Side-chain requirements for a nanobody against a predicted cysteine synthase

The site on this target, a predicted cysteine synthase from Clostridium kluyveri, places an exposed strand edge beside a helix and mixes hydrophobic side chains with both acidic and basic ones. A binder must satisfy backbone hydrogen bonds and cover nonpolar surface without stranding polar groups. All structures and effects on binding described here are computed, not measured.

Target sequence: MIEDVEEKGLINKDTVIIEPISGNTGIGLAFVAAAKRYHIIITMPESMSDERKKPLKALNVELILTPAKDGMKGAIRRAEELSFQIENSFQPQQ

Starting nanobody sequence: QVQLVESGGGLVQAGGSLRLSCAASGFTYSVWRMEWYRQAPGKEREGVASDESDGHGTRYADSVKGRFTISRDNAKNTVYLQMNSLKPEDTAVYYCNVVLRLERRLYLVYWGQGTQVTVSA

The two are predicted to dock like this:
Amino acid sequence: MIEDVEEKGLINKDTVIIEPISGNTGIGLAFVAAAKRYHIIITMPESMSDERKKPLKALNVELILTPAKDGMKGAIRRAEELSFQIENSFQPQQ
Amino acid sequence: QVQLVESGGGLVQAGGSLRLSCAASGFTYSVWRMEWYRQAPGKEREGVASDESDGHGTRYADSVKGRFTISRDNAKNTVYLQMNSLKPEDTAVYYCNVVLRLERRLYLVYWGQGTQVTVSA
Repeated sequence: MIEDVEEKGLINKDTVIIEPISGNTGIGLAFVAAAKRYHIIITMPESMSDERKKPLKALNVELILTPAKDGMKGAIRRAEELSFQIENSFQPQQ
Repeated sequence: QVQLVESGGGLVQAGGSLRLSCAASGFTYSVWRMEWYRQAPGKEREGVASDESDGHGTRYADSVKGRFTISRDNAKNTVYLQMNSLKPEDTAVYYCNVVLRLERRLYLVYWGQGTQVTVSA
């Protein structure tokens, strides 16, 4: 994913990657983005288990917890809000 | 427990002004950001203004630039939105949020209940 979008010129070193995550599928993306030193912001519901939060904390990414009552829809909405606020941003799964 | 209390909404004529307040309490974490959003009937919630506690610049939606001013009282954990030259299209429920820094690179967003602003022609 990241390497493909780099080759296509869709992101550059200043691009902020924004990814809503509800499970383990986004951790691989977060790992690659962090290893390549991209600025990555992860949104997820605060109700997510500590087991899902631990790998993200270890990757030294920015993690924004959203209200539990809003579930995954809340995390997705926050990611979209950030994408509008940050001009040079990219949502990989959009 | 975290509480956000918005106030200052109401009915105002076009061209008028309102000042919204949002006081955040019930936490020991530092406040990283406080933000204002609004939602008009049938529309999605949109960002209006934001202010970072570390002294970096504010941001405004293009539609409110020059008319709205965000400010903050860190001693009271209170954010304000001064709204001047109000237009009927500014009619919406205005929400504040607070983004708390739980630890390095870990943040938590809490939202207020919203306050209605109605601008009559």

Numbering is sequential along each chain. In the starting model, binder CDR3 residues R105, Y107 and V109 pair through their backbones with target strand residues L63 and L65. Binder E35 and Y37 meet the target helix at R78, E81 and Q85. Each step places substitutions in the parent, the best binder so far, and is compared with it.

Checked in silico, E103W in CDR3 looks like a downgrade. The glutamate has no stable contact with the target, and the tryptophan cannot be placed reliably, so the contacts offer no explanation. The starting design remains the parent.

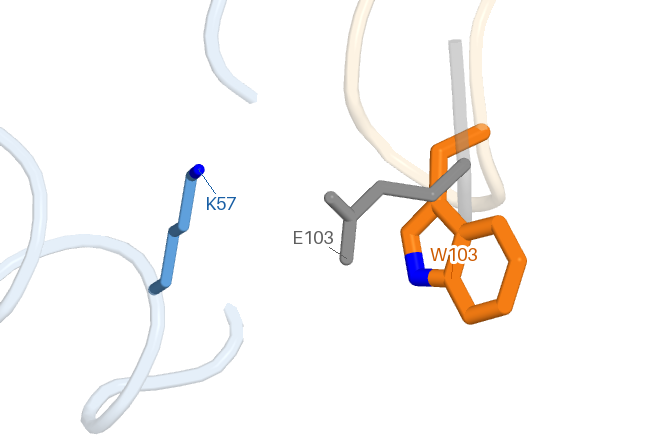
E103W near target K57, with the old side chain gray, the new one orange and target residues blue. Throughout, dashed lines are the polar contacts of just the one model drawn; the description keeps to bonds found in a majority of the models.

The modeled complex suggests that L108Q in CDR3 tightens binding. Leucine lies against target E46 and L65; glutamine keeps the L65 contact and hydrogen-bonds to E46. An amide is plausibly a better neighbor for that carboxylate than a hydrocarbon. Elsewhere, binder W32 reaches target I64, and binder R45 forms a salt bridge with target E81. L108Q is carried forward.

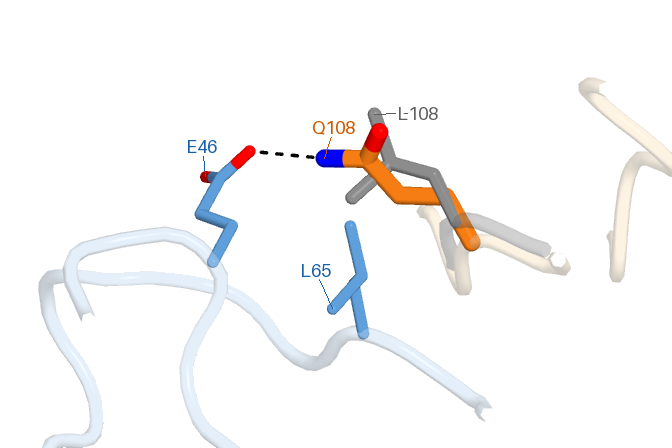
L108Q with target E46 and L65.

The L106D mutant, also in CDR3, looks like a large setback in the prediction. Leucine covers target L63 and L65, whereas aspartate yields no dependable pose. A short, charged side chain is costly to desolvate and probably cannot cover this nonpolar patch. The parent is retained.

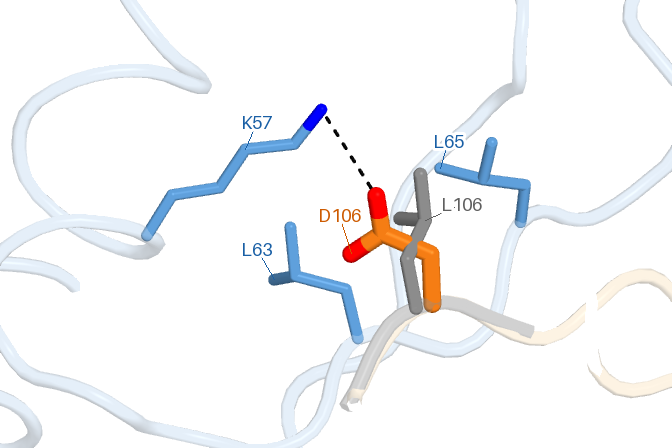
L106D with target K57, L63 and L65.

The CDR3 pair L106I/V109S is predicted to hurt binding. Isoleucine keeps target L65 but trades L63 for K57. Serine preserves the backbone hydrogen bond to L65 but loses valine's contact with target R78. Binder W111 gains target E81, while binder R59 leaves target Q85. Reduced nonpolar coverage may be responsible, but this step cannot apportion the loss, and neither substitution is kept.

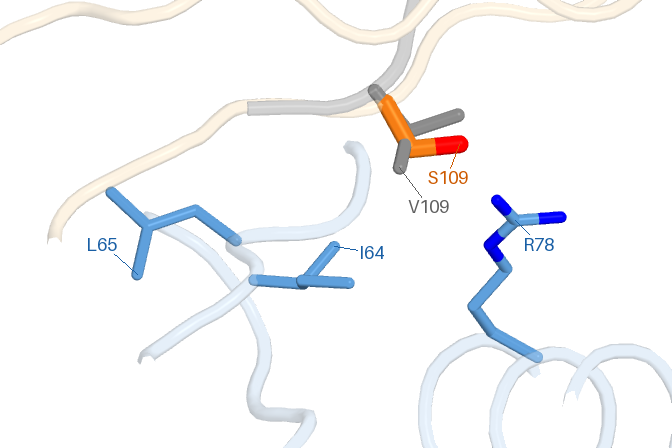
V109S with target I64, L65 and R78.

For the L102S variant, predicted affinity falls. Neither side chain at this CDR3 position touches the target consistently, so the contacts do not account for the decline. Leucine stays.

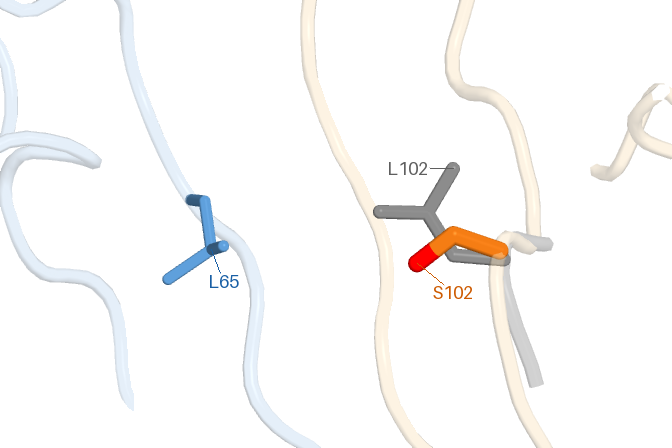
L102S near target L65.

In silico, E52N/Y107M looks like an upgrade. Position 52 in CDR2 makes no lasting target contact as either residue. In CDR3, methionine reproduces tyrosine's contacts with target E62 and I64 and its backbone bonds to L63 and L65, so the aromatic ring appears dispensable. The new contacts arise elsewhere: binder W32 adds target I41 and L82, and binder R59 hydrogen-bonds to the backbone of target F84. Neither substitution can be credited alone, and both enter the parent.

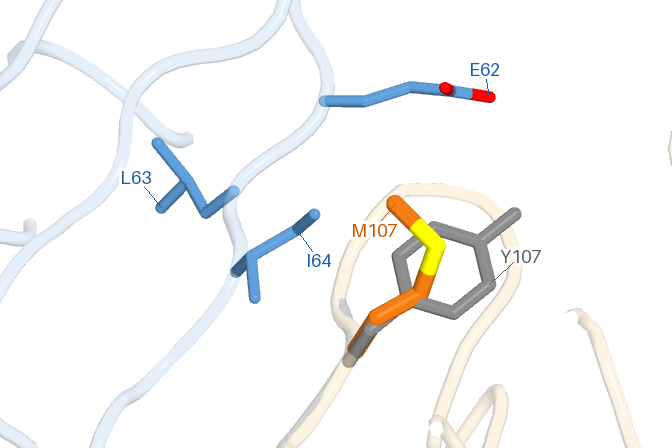
Y107M with target E62, L63 and I64.

Modeling indicates that V109L strengthens binding. In this parent, valine contributes only its backbone hydrogen bond to target L65. Leucine keeps that bond and extends to target T66, P67 and R78. Its additional carbon probably lets it fill the space between the end of the strand and the helix, where arginine's aliphatic stem can serve as a nonpolar surface. V109L is adopted.

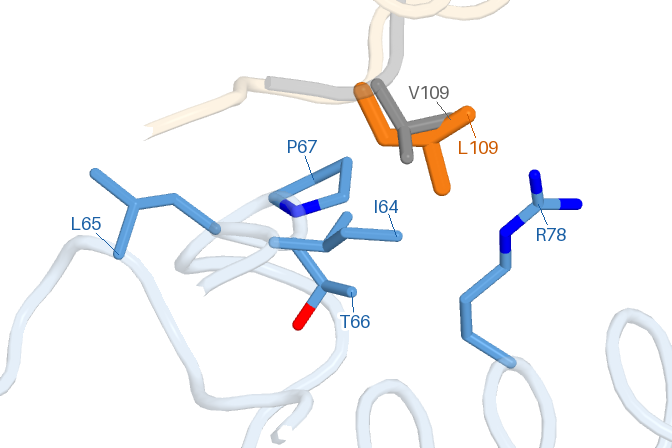
V109L with target I64, L65, T66, P67 and R78.

The framework mutant G47R looks like a major step backward in the model. Glycine only grazes target Q85, whereas arginine presses against F84 and Q85. Binder E35 and Y37 gain hydrogen bonds to target Q85 and E81, respectively. However, binder W32 loses target I41, binder R33 loses target L82, and the salt bridge from binder R45 to target E81 breaks. The added bulk seems to shift the nanobody against the helix, and glycine is retained.

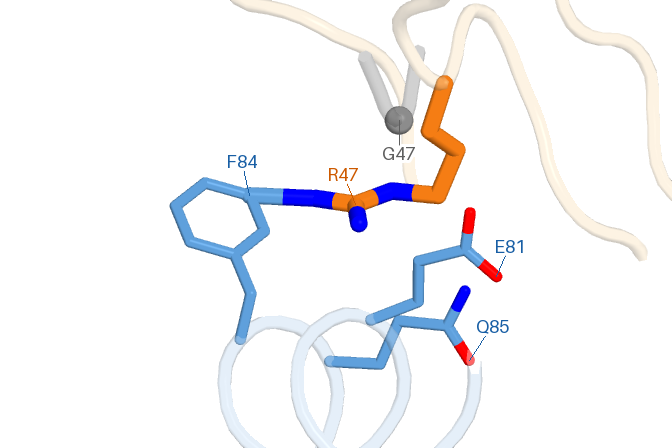
G47R with target E81, F84 and Q85.

S50G in CDR2 is expected to help binding. Serine hydrogen-bonds to target Q85, and glycine does so through its backbone. Binder R33 and the backbone of binder A49 also gain hydrogen bonds to Q85, and binder E35 settles against it, although R33 gives up target L82. Removing the side chain apparently lets the glutamine sit closer and find more partners for its amide. S50G joins the parent.

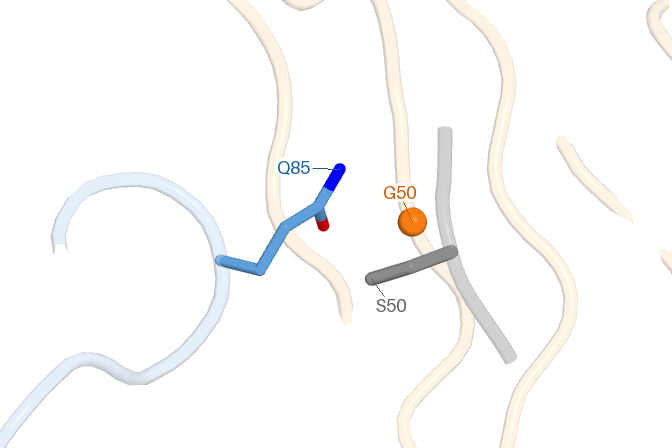
S50G with target Q85.

With G47F, computed affinity drops sharply. Glycine now just brushes target F84, while phenylalanine rests on F84 and Q85. Binder E35 exchanges its packing against Q85 for a hydrogen bond, and binder R59 bonds to the Q85 backbone. The bond from binder A49 to Q85 is lost, as is the contact of binder W32 with target I41. Since cationic and aromatic replacements both fare poorly, size is the likely problem at position 47. The parent is unchanged.

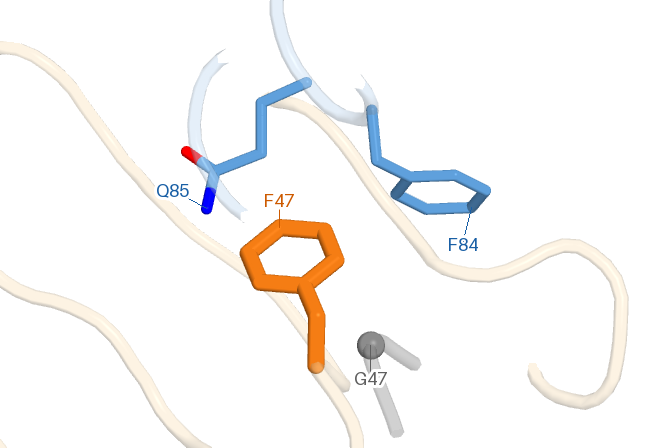
G47F with target F84 and Q85.

Evaluated computationally, Q108R makes little difference. Arginine turns glutamine's hydrogen bond with target E46 into a salt bridge and still lies along L65. The position seems to favor a long hydrogen-bond donor, with no evident benefit from a full charge. Glutamine remains.

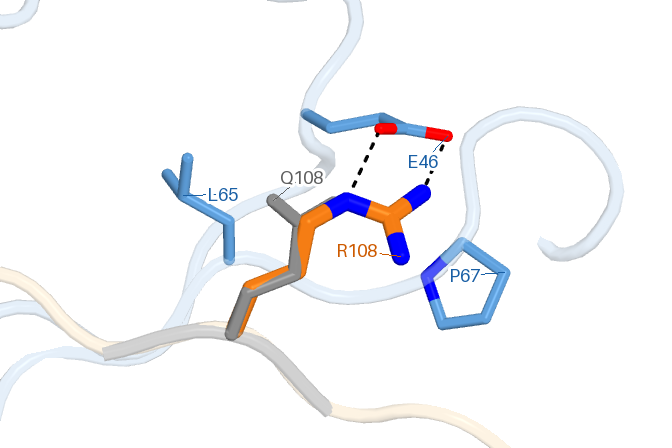
Q108R with target E46, L65 and P67.

The modeled complex suggests that L109M loosens binding. Methionine retains leucine's backbone bond to target L65 and its contacts with P67 and R78, and it also touches I64 and T66. These wider contacts do not explain the decline. The flexible, unbranched chain may fit less snugly or cost more to immobilize. Leucine is kept.

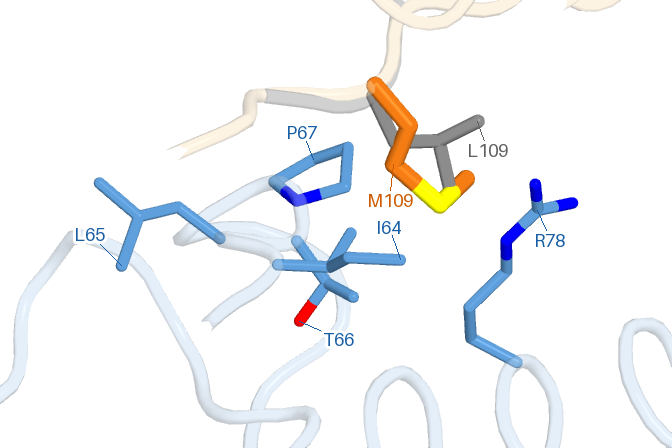
L109M with target I64, L65, T66, P67 and R78.

The L106V mutant appears roughly equivalent to the parent in the prediction. Valine holds target L65 and touches K57 in place of L63, while binder W32 loses target I41. Set beside the aspartate result, this suggests that nonpolar character matters more here than exact shape. The substitution is not adopted.

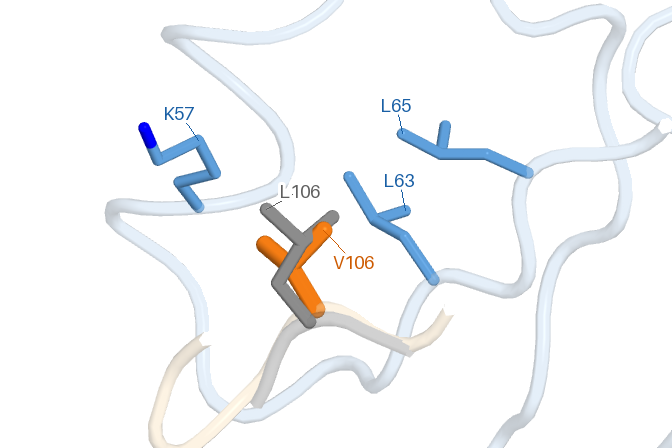
L106V with target K57, L63 and L65.

R101F in CDR3 leaves predicted binding about the same. Arginine forms a salt bridge with target E62, and phenylalanine finds no regular partner. Binder W32 loses target I41, but binder R45 is no longer close to the like charge of target R77. Either the salt bridge contributes little or the changes offset each other. Arginine stays.

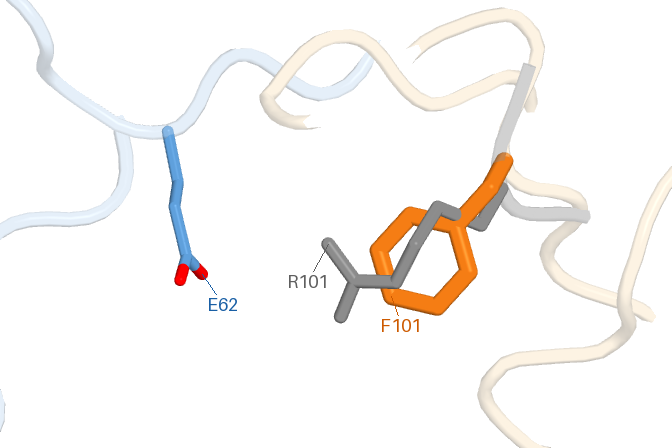
R101F with target E62.

For the N97W variant, at the base of CDR3, modeled affinity falls steeply. Asparagine makes only glancing contact with target R78, whereas tryptophan lies against E81. Binder W111 loses E81, and the backbone bond from binder G50 to target Q85 disappears. Binder R33 moves away from the like charge of R78, but any relief is insufficient. The indole probably crowds the helix out of position, and the parent stands.

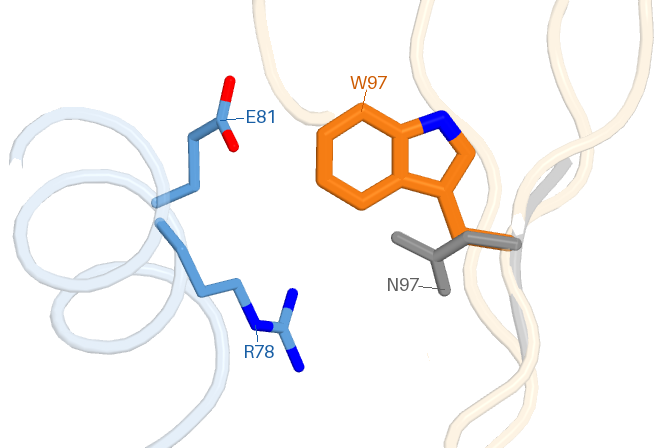
N97W with target R78 and E81.

Tested in silico, the CDR3 pair R105K/L106I looks about neutral. Lysine keeps the backbone bond to target L63 and still touches N60, but lacks arginine's hydrogen bond to N60 and its contact with V61. Isoleucine retains leucine's contacts with target L63 and L65 and adds K57. Its tolerance here hints that serine drove the L106I/V109S loss, although the parents differ. Neither substitution is carried forward.

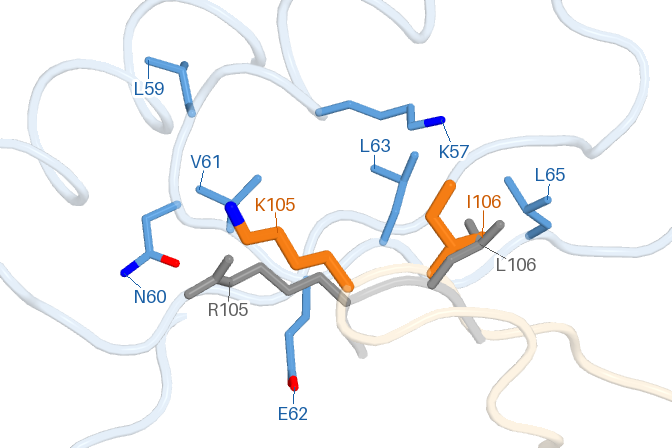
R105K/L106I with target K57, L59, N60, V61, E62, L63 and L65.

The best design overall carries S50G/E52N/Y107M/L108Q/V109L. It is predicted to bind far better than the starting nanobody, and its interface is modeled with confidence.

Final sequence: QVQLVESGGGLVQAGGSLRLSCAASGFTYSVWRMEWYRQAPGKEREGVAGDNSDGHGTRYADSVKGRFTISRDNAKNTVYLQMNSLKPEDTAVYYCNVVLRLERRLMQLYWGQGTQVTVSA

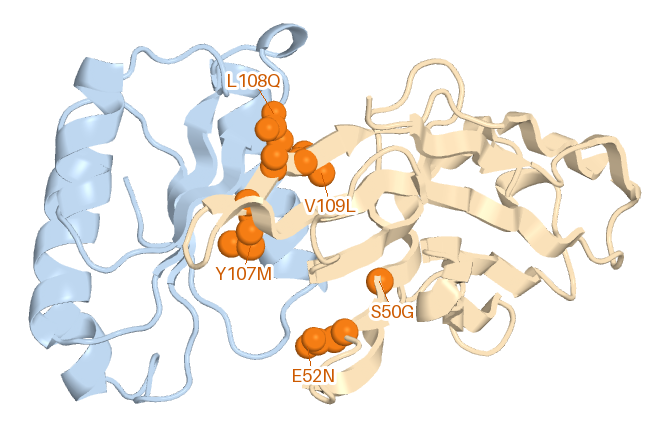
The final complex, with the target pale blue, the binder pale orange and side chains that differ from the start as orange spheres.

Along the strand, the predictions favor a CDR3 whose positions 105, 107 and 109 pair with the backbone of target L63 and L65. Binder position 106 suits an aliphatic side chain, and 107 accepts methionine over target E62 and I64. Position 108 prefers glutamine or arginine toward target E46, and 109 does best with leucine against target P67 and R78. Binder W32 adds nonpolar cover over target I41, I64 and L82.

Along the helix, the favored design pairs binder E35 with target R78 and binder R45 with target E81. Glycine at binder position 50 leaves room for target Q85 to hydrogen-bond with binder R33, Y37 and the backbone at 49 and 50. The predictions argue against bulk at binder positions 47 and 97, aspartate at 106 and methionine at 109. They also disfavor serine at 102 and tryptophan at 103, although neither position shows a consistent target contact.